# Side-chain replacements in an antibody Fv against Prp

The target was the ribosomal processing cysteine protease Prp from Bacillota: MVKVKVERSHKEIVTIKIFDHAGYADAGQDLVCAGVSSISVGMMNALDLLVPETCIFQLKEAYVEIKTKQSNEKTLLLLEGMLVQLKTLQESYSSYITINDQEV

The starting Fv, numbered sequentially along each chain (H: heavy, L: light; target residues take no prefix), was: VH: QVQLQQSGPRLVRPSQTLSLTCAISGDSVTNSKVEWNWIRQSPSRGLEWLGYTFYYESWYNDYAVSVKSRITVNPDTSRNQFTLQLNSVTPEDTALYYCARSNEYNAFDYWGQGTLVTVSS VL: QSALTQPASVSGSPGQSITISCTGTSSGMVLMSAVSWYQQHPDKAPKVLLYYVSDRASGVSSRFSGSKSGNTASLTISGLQAEDQADYHCSSLSFILGFVFGGGTKLTVL

Co-folded model of the target and the binder:
């Protein structure tokens, strides 16, 4: 199961972590993992190009982390957009994706 | 203060397994904010990242494509260390091997002293 | 084929400023905002100078500064000193290759 952890401070996203495997199919054939990877890699690249130096990224096998470094309105909008995309995917694959969104 | 101390053989024969150990002091191999890496350096290829082990609720590994079929990086929590195993070595694996910690900024902030490994018959 | 390209060598005189470039290739898909820089003296392990383009590591002189423009990160050494003669490496994260290093730059202080 893919685990999405969202941490907020004063209602603003400060961290998104995505880790573990969906278990939908074998590696290379897993549509859920492919969808999550497409959203996460695509958004990391968008943040790097459109709002550079506002986030810190970790990209590892089966682990992605995006943490705000110097947040602004555009960065937060992109992060909320990323969360909307993950929730949209979750609606089609609810047994394979969990999303925990909490104030810290 | 974080220190990384390497150990392991300096001469390995072709087709054998290269094994190196990196002992950690001043940090934990289970520190979830860092990765524990192996990097090698040769005149022909320069610095080359090989792979890491990383702990967050479970263990994760990633390896460079060039060695992925032959490499294993394992943690040892009881000894607070991690190891490199590189199988089926050839003379092209001759290099100076480093262990290194990478931090949340994706930078290698602490390095071992280096181990020159020669693969020769 | 390197995902990060550095010049093979640069040189400068004491007191001058020099700049070393590190350019990402589009095929390497390198996260250029995460570039780090390392100094390596002969027979020594690399030592981190800068991370995240421009942030100096603890204890690193303000003579070392970093910047980025487009797909090229730059290390600038001002007030060049004899002890700055070393190899300099850039590194970052690739979305497809994991960690990558540039080919290294040999700095000679004349």
């Amino acid at each position: 199961m893919v685990k999405v952890k969202v941490e907020r401070s004063h209602k603003e996203i400060v961290t998104i972590k995505i880790f573990d495997h969906a278990g939908y199919a074998d590696a290379g054939q897993d549509l859920v993992c492919a969808g999550v990877s497409s959203i996460s890699v695509g958004m990391m690249n968008a943040l790097d190009l459109l709002v550079p130096e506002t986030c810190i990224f970790q990209l590892k096998e089966a682990y992605v982390e995006i943490k705000t470094k110097q947040s602004n309105e555009k960065t937060l909008l992109l992060l909320e957009g990323m969360l909307v995309q993950l929730k949209t995917l979750q609606e089609s694959y609810s047994s394979y994706i969990t999303i925990n969104d909490q104030e810290v | 203060q974080v220190q990384l101390q390497q150990s392991g053989p300096r001469l390995v024969r072709p087709s054998q397994t290269l094994s190196l150990t990196c002992a950690i002091s001043g940090d934990s191999v289970t520190n979830s904010k860092v990765e524990w890496n192996w990097i090698r350096q040769s005149p022909s290829r320069g610095l080359e990242w090989l792979g890491y082990t990383f702990y967050y609720e479970s263990w994760y590994n990633d390896y460079a494509v060039s060695v992925k079929s032959r490499i294993t990086v394992n943690p040892d929590t009881s000894r607070n260390q991690f190891t490199l195993q590189l199988n089926s070595v050839t003379p092209e694996d001759t290099a100076l091997y480093y262990c290194a910690r990478s931090n949340e900024y994706n930078a290698f902030d602490y390095w071992g002293q280096g181990t020159l490994v020669t693969v020769s018959s | 084929q390197s995902a990060l390209t550095q010049p093979a060598s640069v040189s400068g005189s004491p007191g001058q400023s020099i700049t070393i470039s590190c350019t990402g290739t589009s095929s390497g898909m390198v996260l250029m905002s995460a570039v780090s820089w390392y100094q390596q003296h002969p027979d020594k392990a690399p030592k981190v100078l800068l991370y995240y383009v421009s942030d100096r590591a603890s204890g690193v002189s303000s003579r070392f500064s970093g910047s980025k423009s487009g797909n090229t990160a730059s290390l600038t050494i001002s007030g060049l000193q004899a002890e700055d003669q070393a190899d300099y490496h850039c590194s970052s994260l690739s979305f497809i290759l994991g960690f990558v290093f540039g080919g290294g730059t040999k700095l000679t202080v004349l």

Every structure and binding effect described here was computed rather than measured.

## 1. L:L31M

The L:L31M replacement was predicted to leave affinity about the same, so the start remained the working design. In CDR-L1, leucine lay against the target's Asp48 and Phe57. Methionine kept only Phe57, but a new backbone hydrogen bond from L:Ser33 to Asp48 may have compensated.

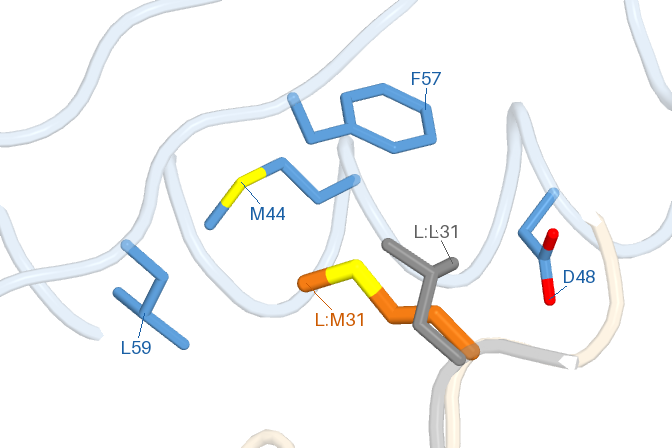
L:L31M, with the old side chain gray, the new one orange, and target Met44, Asp48, Phe57 and Leu59 blue. These views use one predicted model apiece and draw its polar contacts as dashes; the discussion ignores those that don't recur across predictions.

## 2. L:F95I

For L:F95I, the prediction was better binding, and this mutant became the working design. The smaller CDR-L3 side chain gave up Met44 but still met Val41, Asn45 and Leu59. The backbones of L:Met32 and L:Ser33 gained hydrogen bonds to Asp48, although H:Glu57 lost its salt bridge with Lys5. Less bulk may have let the light chain settle more closely.

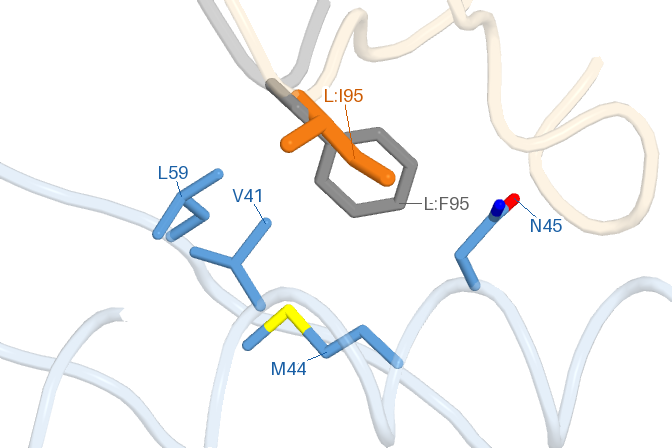
L:F95I beside target Val41, Met44, Asn45 and Leu59.

## 3. H:N103D

The H:N103D mutant was expected to bind much as the working design did, and was not kept. Asparagine and the similarly sized aspartate both merely grazed Gln58 from CDR-H3, so the added charge apparently had little to act on.

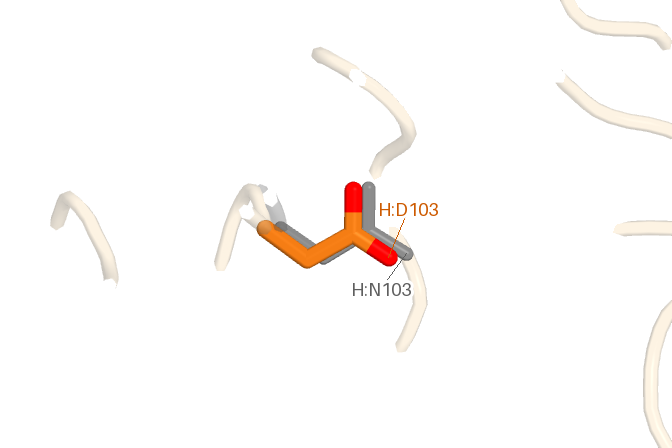
H:N103D, with no target residue near enough to draw.

## 4. H:E35M/H:Y60F

The H:E35M/H:Y60F pair compromised predicted affinity and was dropped. In CDR-H1, methionine still touched Lys60 but could not preserve glutamate's salt bridge. In CDR-H2, the ring lost its hydroxyl and traded Tyr63 for Glu61, staying against Ala62. Either replacement could have been responsible.

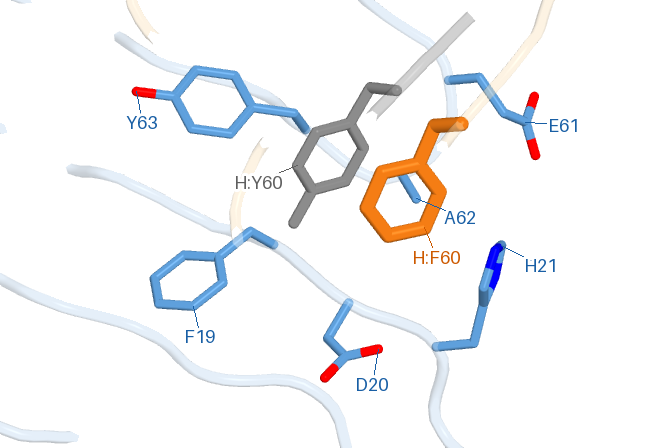
H:Y60F near target Asp20, Glu61, Ala62 and Tyr63.

## 5. L:M32P/L:I95F

With L:M32P/L:I95F, modelled binding was worse. Proline, which lacks a backbone amide hydrogen, removed the bond between L:Met32 and Asp48, and L:Ser33 lost its backbone bond there too. Phenylalanine regained Met44 but undid an earlier improvement, so proline's share of the loss was unclear. Neither was kept.

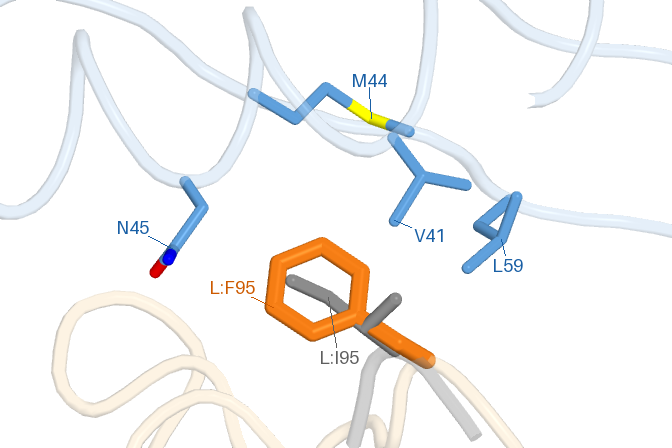
L:I95F beside target Val41, Met44, Asn45 and Leu59.

## 6. H:Y60R

The H:Y60R mutant was expected to bind about as well as the working design, which stayed unchanged. Tyrosine had rested on Ala62 and Tyr63; arginine formed a salt bridge with Asp20 and a hydrogen bond to the Ala62 backbone. Losses elsewhere, including the H:Glu104 backbone bond to Gln58, may have offset these gains.

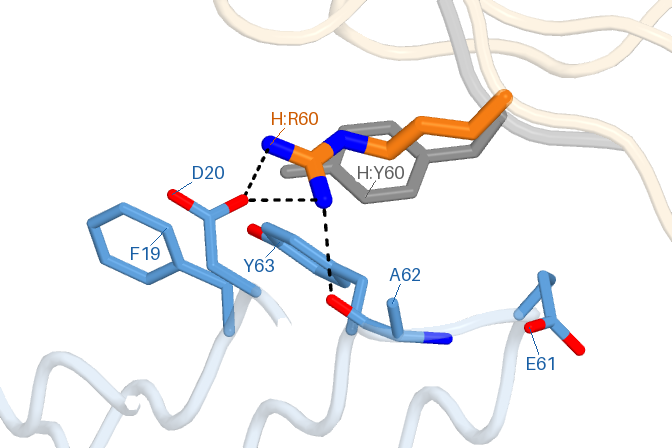
H:Y60R near target Asp20, Ala62 and Tyr63.

## 7. H:E35S/L:F99Y

The H:E35S/L:F99Y pair boosted predicted affinity and was carried forward. Serine surrendered the salt bridge and scarcely reached Lys60. In CDR-L3, tyrosine brushed Gln58 and Lys60, where phenylalanine had made no lasting contact, and H:Tyr52 gained a hydrogen bond to the Glu61 backbone. The shorter serine may have made room for the new hydroxyl, but neither replacement was tested alone.

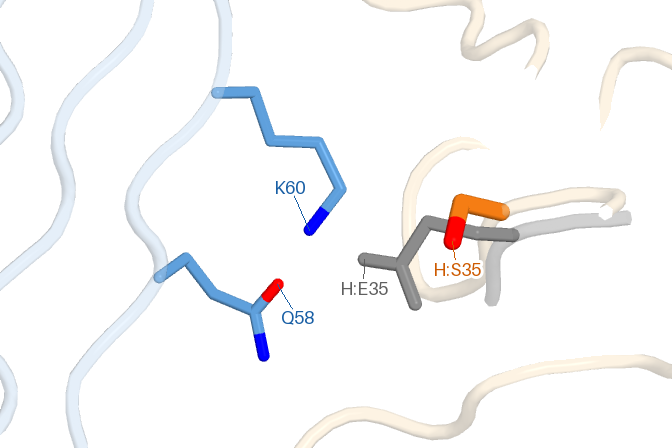
H:E35S with target Gln58 and Lys60.

## 8. H:Y105P

For H:Y105P, the prediction was weaker binding, so tyrosine stayed. Its ring had covered Ile56 from CDR-H3, whereas proline only skimmed Ile56 and Gln58. H:Glu104 also came near the like-charged Glu65. Lost packing and a constrained backbone probably both mattered.

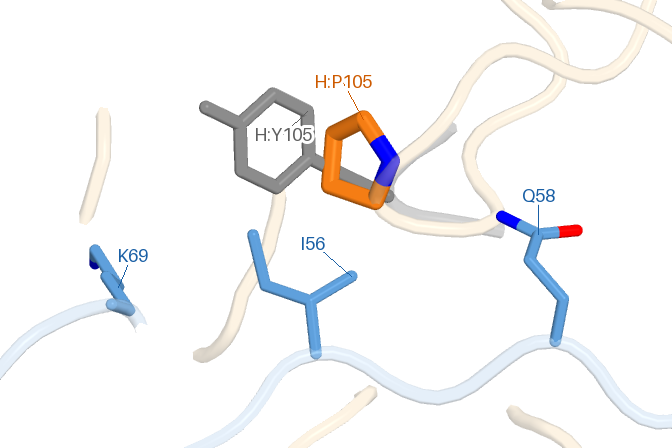
H:Y105P with target Ile56, Gln58 and Lys69.

## 9. H:A107R

The H:A107R mutant was expected to bind less tightly than the working design and was set aside. Neither residue at this CDR-H3 position touched the target consistently, so direct contacts did not explain the result. L:Ser33 and L:Tyr52 lost hydrogen bonds to the Glu53 backbone, suggesting that arginine's bulk acted indirectly.

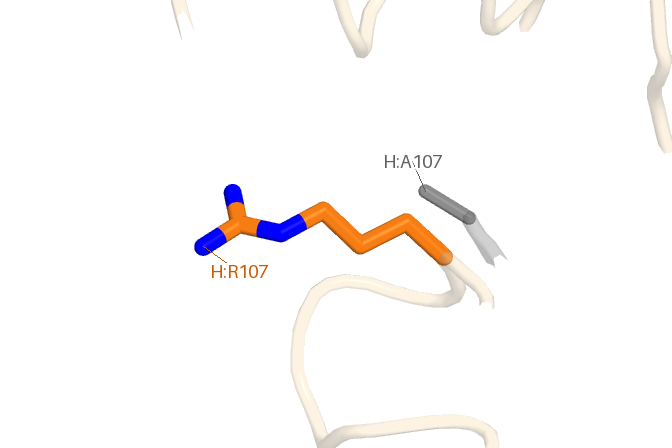
H:A107R, with no target residue near enough to draw.

## 10. L:S33H

The L:S33H replacement severely compromised predicted affinity and was discarded. Serine had hydrogen-bonded to Asp48 through both backbone and side chain, and also to the Glu53 backbone. Histidine kept a side-chain bond to Asp48 and reached Phe57, but the backbone bonds disappeared, including that of L:Met32. The ring was probably too large for this closely fitted stretch of CDR-L1.

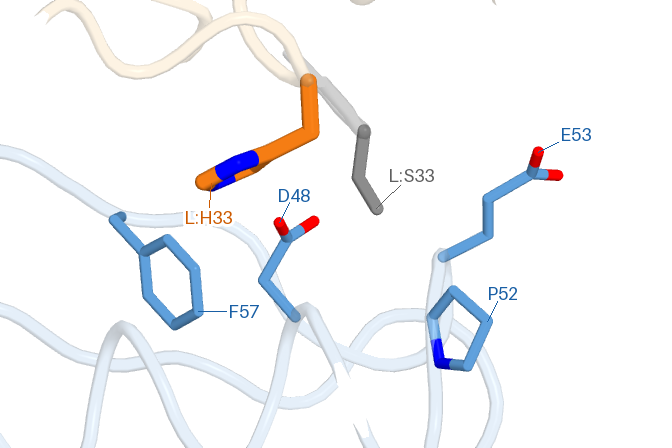
L:S33H among target Asp48, Pro52, Glu53 and Phe57.

## 11. H:F54R

With H:F54R, modelled binding was far worse, and phenylalanine was retained. Both CDR-H2 side chains lay against Lys60 and Tyr63, but arginine put a positive charge beside a lysine, plausibly a poor substitute for an aromatic face. H:Glu104 also lost its salt bridge with Lys67.

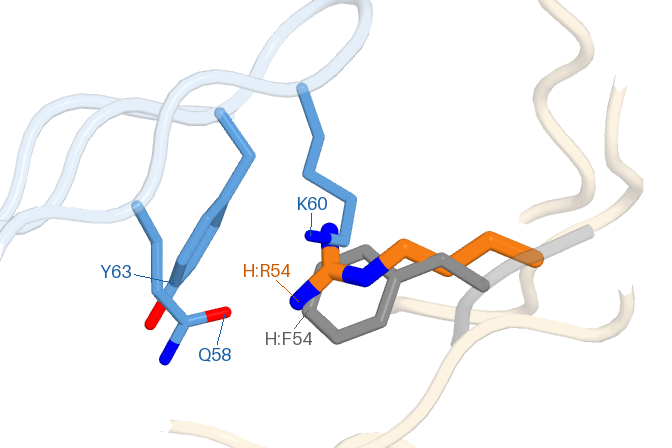
H:F54R with target Gln58, Lys60 and Tyr63.

## 12. H:Y60R

This time, the H:Y60R mutant was expected to bind far more tightly than the working design, and took its place. Arginine again engaged Asp20 and the Ala62 backbone, but the tyrosine it replaced now touched only Ala62. H:Asn103 and H:Asn106 gained hydrogen bonds to Gln58, and H:Asp62 no longer sat against the like-charged Glu61. The contrast with mutant 6 suggested that arginine's benefit depended on the H:E35S/L:F99Y background.

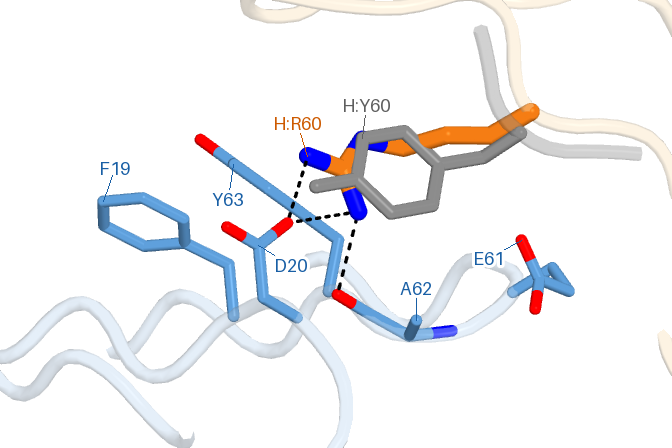
H:Y60R near target Asp20, Glu61 and Ala62.

## 13. H:E57V/L:M32H

The H:E57V/L:M32H pair left predicted affinity about the same and was not adopted. In CDR-H2, valine lost the Lys5 salt bridge and most contact with Phe19, but removed a negative charge near Asp20. Histidine kept the backbone bond to Asp48 and added one from its side chain. Gains and losses may have cancelled.

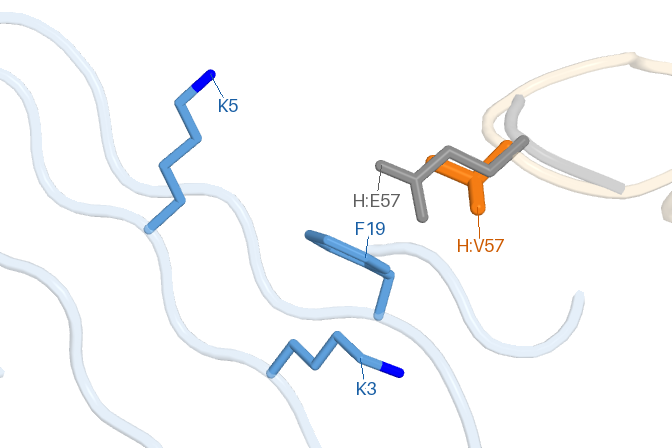
H:E57V with target Lys3, Lys5 and Phe19.

## 14. L:I95P

For L:I95P, computed binding was worse, so isoleucine stayed. Proline held on to Val41 and Leu59 but no longer reached Asn45. Since phenylalanine had also fared worse, this site seemed to suit a medium-sized, branched hydrophobic side chain.

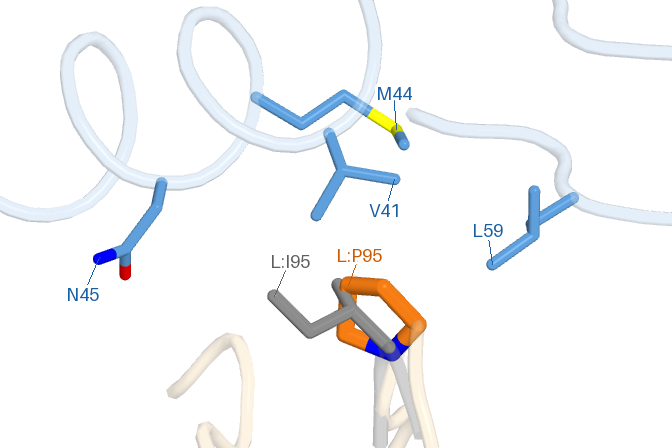
L:I95P beside target Val41, Met44, Asn45 and Leu59.

## 15. H:Y56F

The H:Y56F mutant was expected to bind like the working design and was not carried forward. Either CDR-H2 ring nestled against Phe19 and Tyr63, suggesting that the hydroxyl contributed little.

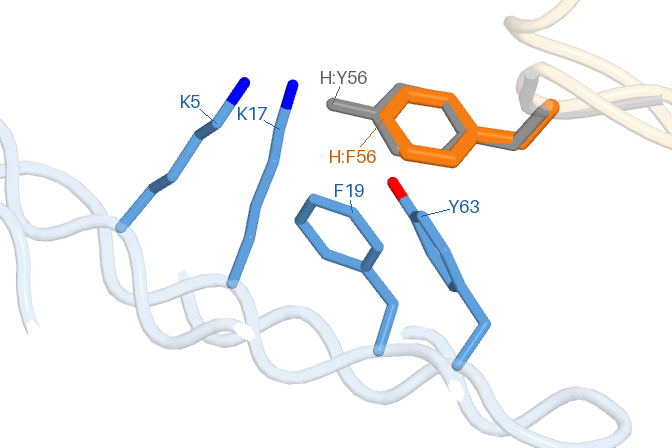
H:Y56F with target Lys5, Lys17, Phe19 and Tyr63.

## 16. H:N103Y

The H:N103Y replacement sharply reduced predicted affinity and was dropped. The asparagine backbone had by now bonded to Gln58. Tyrosine made no stable contact, and H:Asn106 lost its bond to Gln58 as well. Aspartate had been tolerated in an earlier background, so bulk distorting CDR-H3 was a plausible cause.

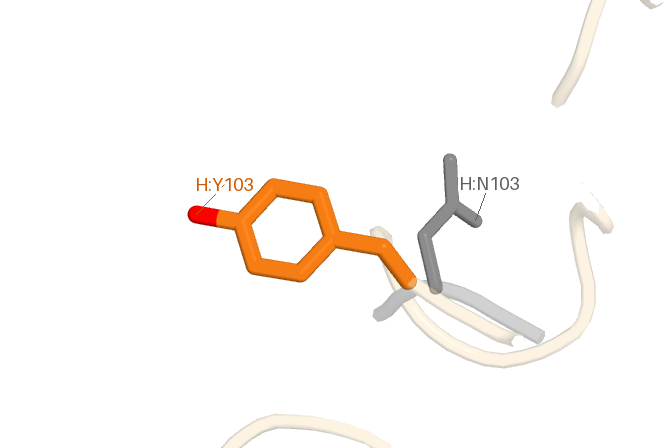
H:N103Y, with no target residue near enough to draw.

## 17. H:F54I/L:M32H

With H:F54I/L:M32H, modelled binding was far worse, and neither was kept. Isoleucine retained Lys60 but lost Tyr63, while CDR-H3 lost bonds to Gln58 and Lys67. Histidine again added a bond to Asp48. Its tolerance in mutant 13 pointed toward the missing aromatic ring, although neither replacement was isolated.

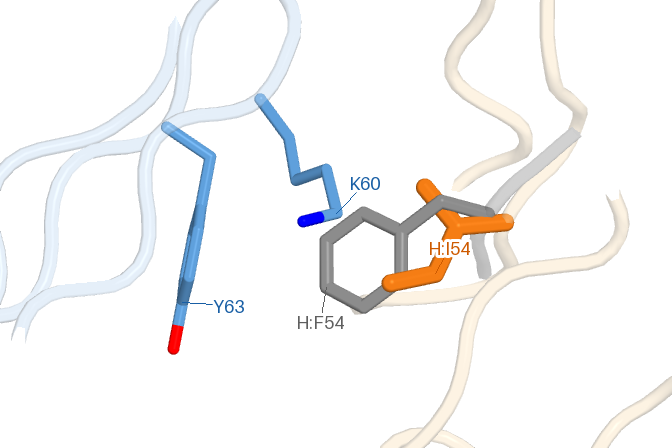
H:F54I with target Lys60 and Tyr63.

## 18. H:R60Y/L:G98A

The H:R60Y/L:G98A mutant was expected to bind far less tightly than the working design and was rejected. Tyrosine touched Ala62 but forfeited arginine's salt bridge and hydrogen bond. In CDR-L3, neither glycine nor alanine held any contact, though L:Ile95 lost Leu59. Reversing mutant 12 could account for the drop, leaving alanine's role uncertain.

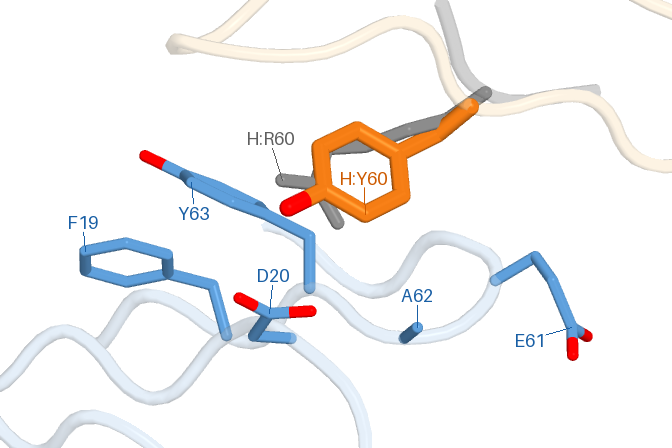
H:R60Y near target Asp20, Glu61 and Ala62.

## The final design and what Prp favors

Mutant 12, carrying H:E35S/H:Y60R/L:F95I/L:F99Y, ranked best and was predicted to bind far better than the start: VH: QVQLQQSGPRLVRPSQTLSLTCAISGDSVTNSKVSWNWIRQSPSRGLEWLGYTFYYESWRNDYAVSVKSRITVNPDTSRNQFTLQLNSVTPEDTALYYCARSNEYNAFDYWGQGTLVTVSS VL: QSALTQPASVSGSPGQSITISCTGTSSGMVLMSAVSWYQQHPDKAPKVLLYYVSDRASGVSSRFSGSKSGNTASLTISGLQAEDQADYHCSSLSIILGYVFGGGTKLTVL

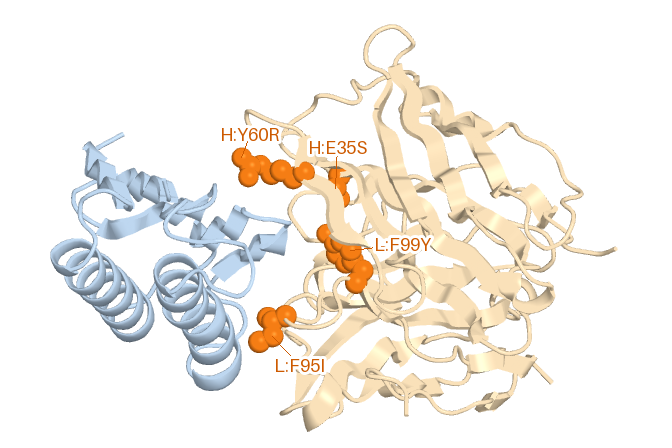
The final complex, with the target pale blue, the binder pale orange, and side chains that differ from the start as orange spheres.

In the heavy chain, the predictions favored aromatic rings at H:54 against Lys60 and Tyr63, at H:56 against Phe19 and Tyr63, and at H:105 against Ile56. They favored arginine at H:60 for Asp20 when accompanied by H:Ser35 and L:Tyr99, the latter hydrogen-bonding to Lys60 in the final model. A compact residue at H:103 appeared to support CDR-H3's bonds to Gln58.

In the light chain, they favored a small polar serine at L:33 for Asp48 and Glu53, and isoleucine at L:95 for Val41, Asn45 and Leu59. They disfavored bulky replacements at L:33, H:103 and H:107, proline at H:105 or L:95, and loss of the aromatic ring at H:54.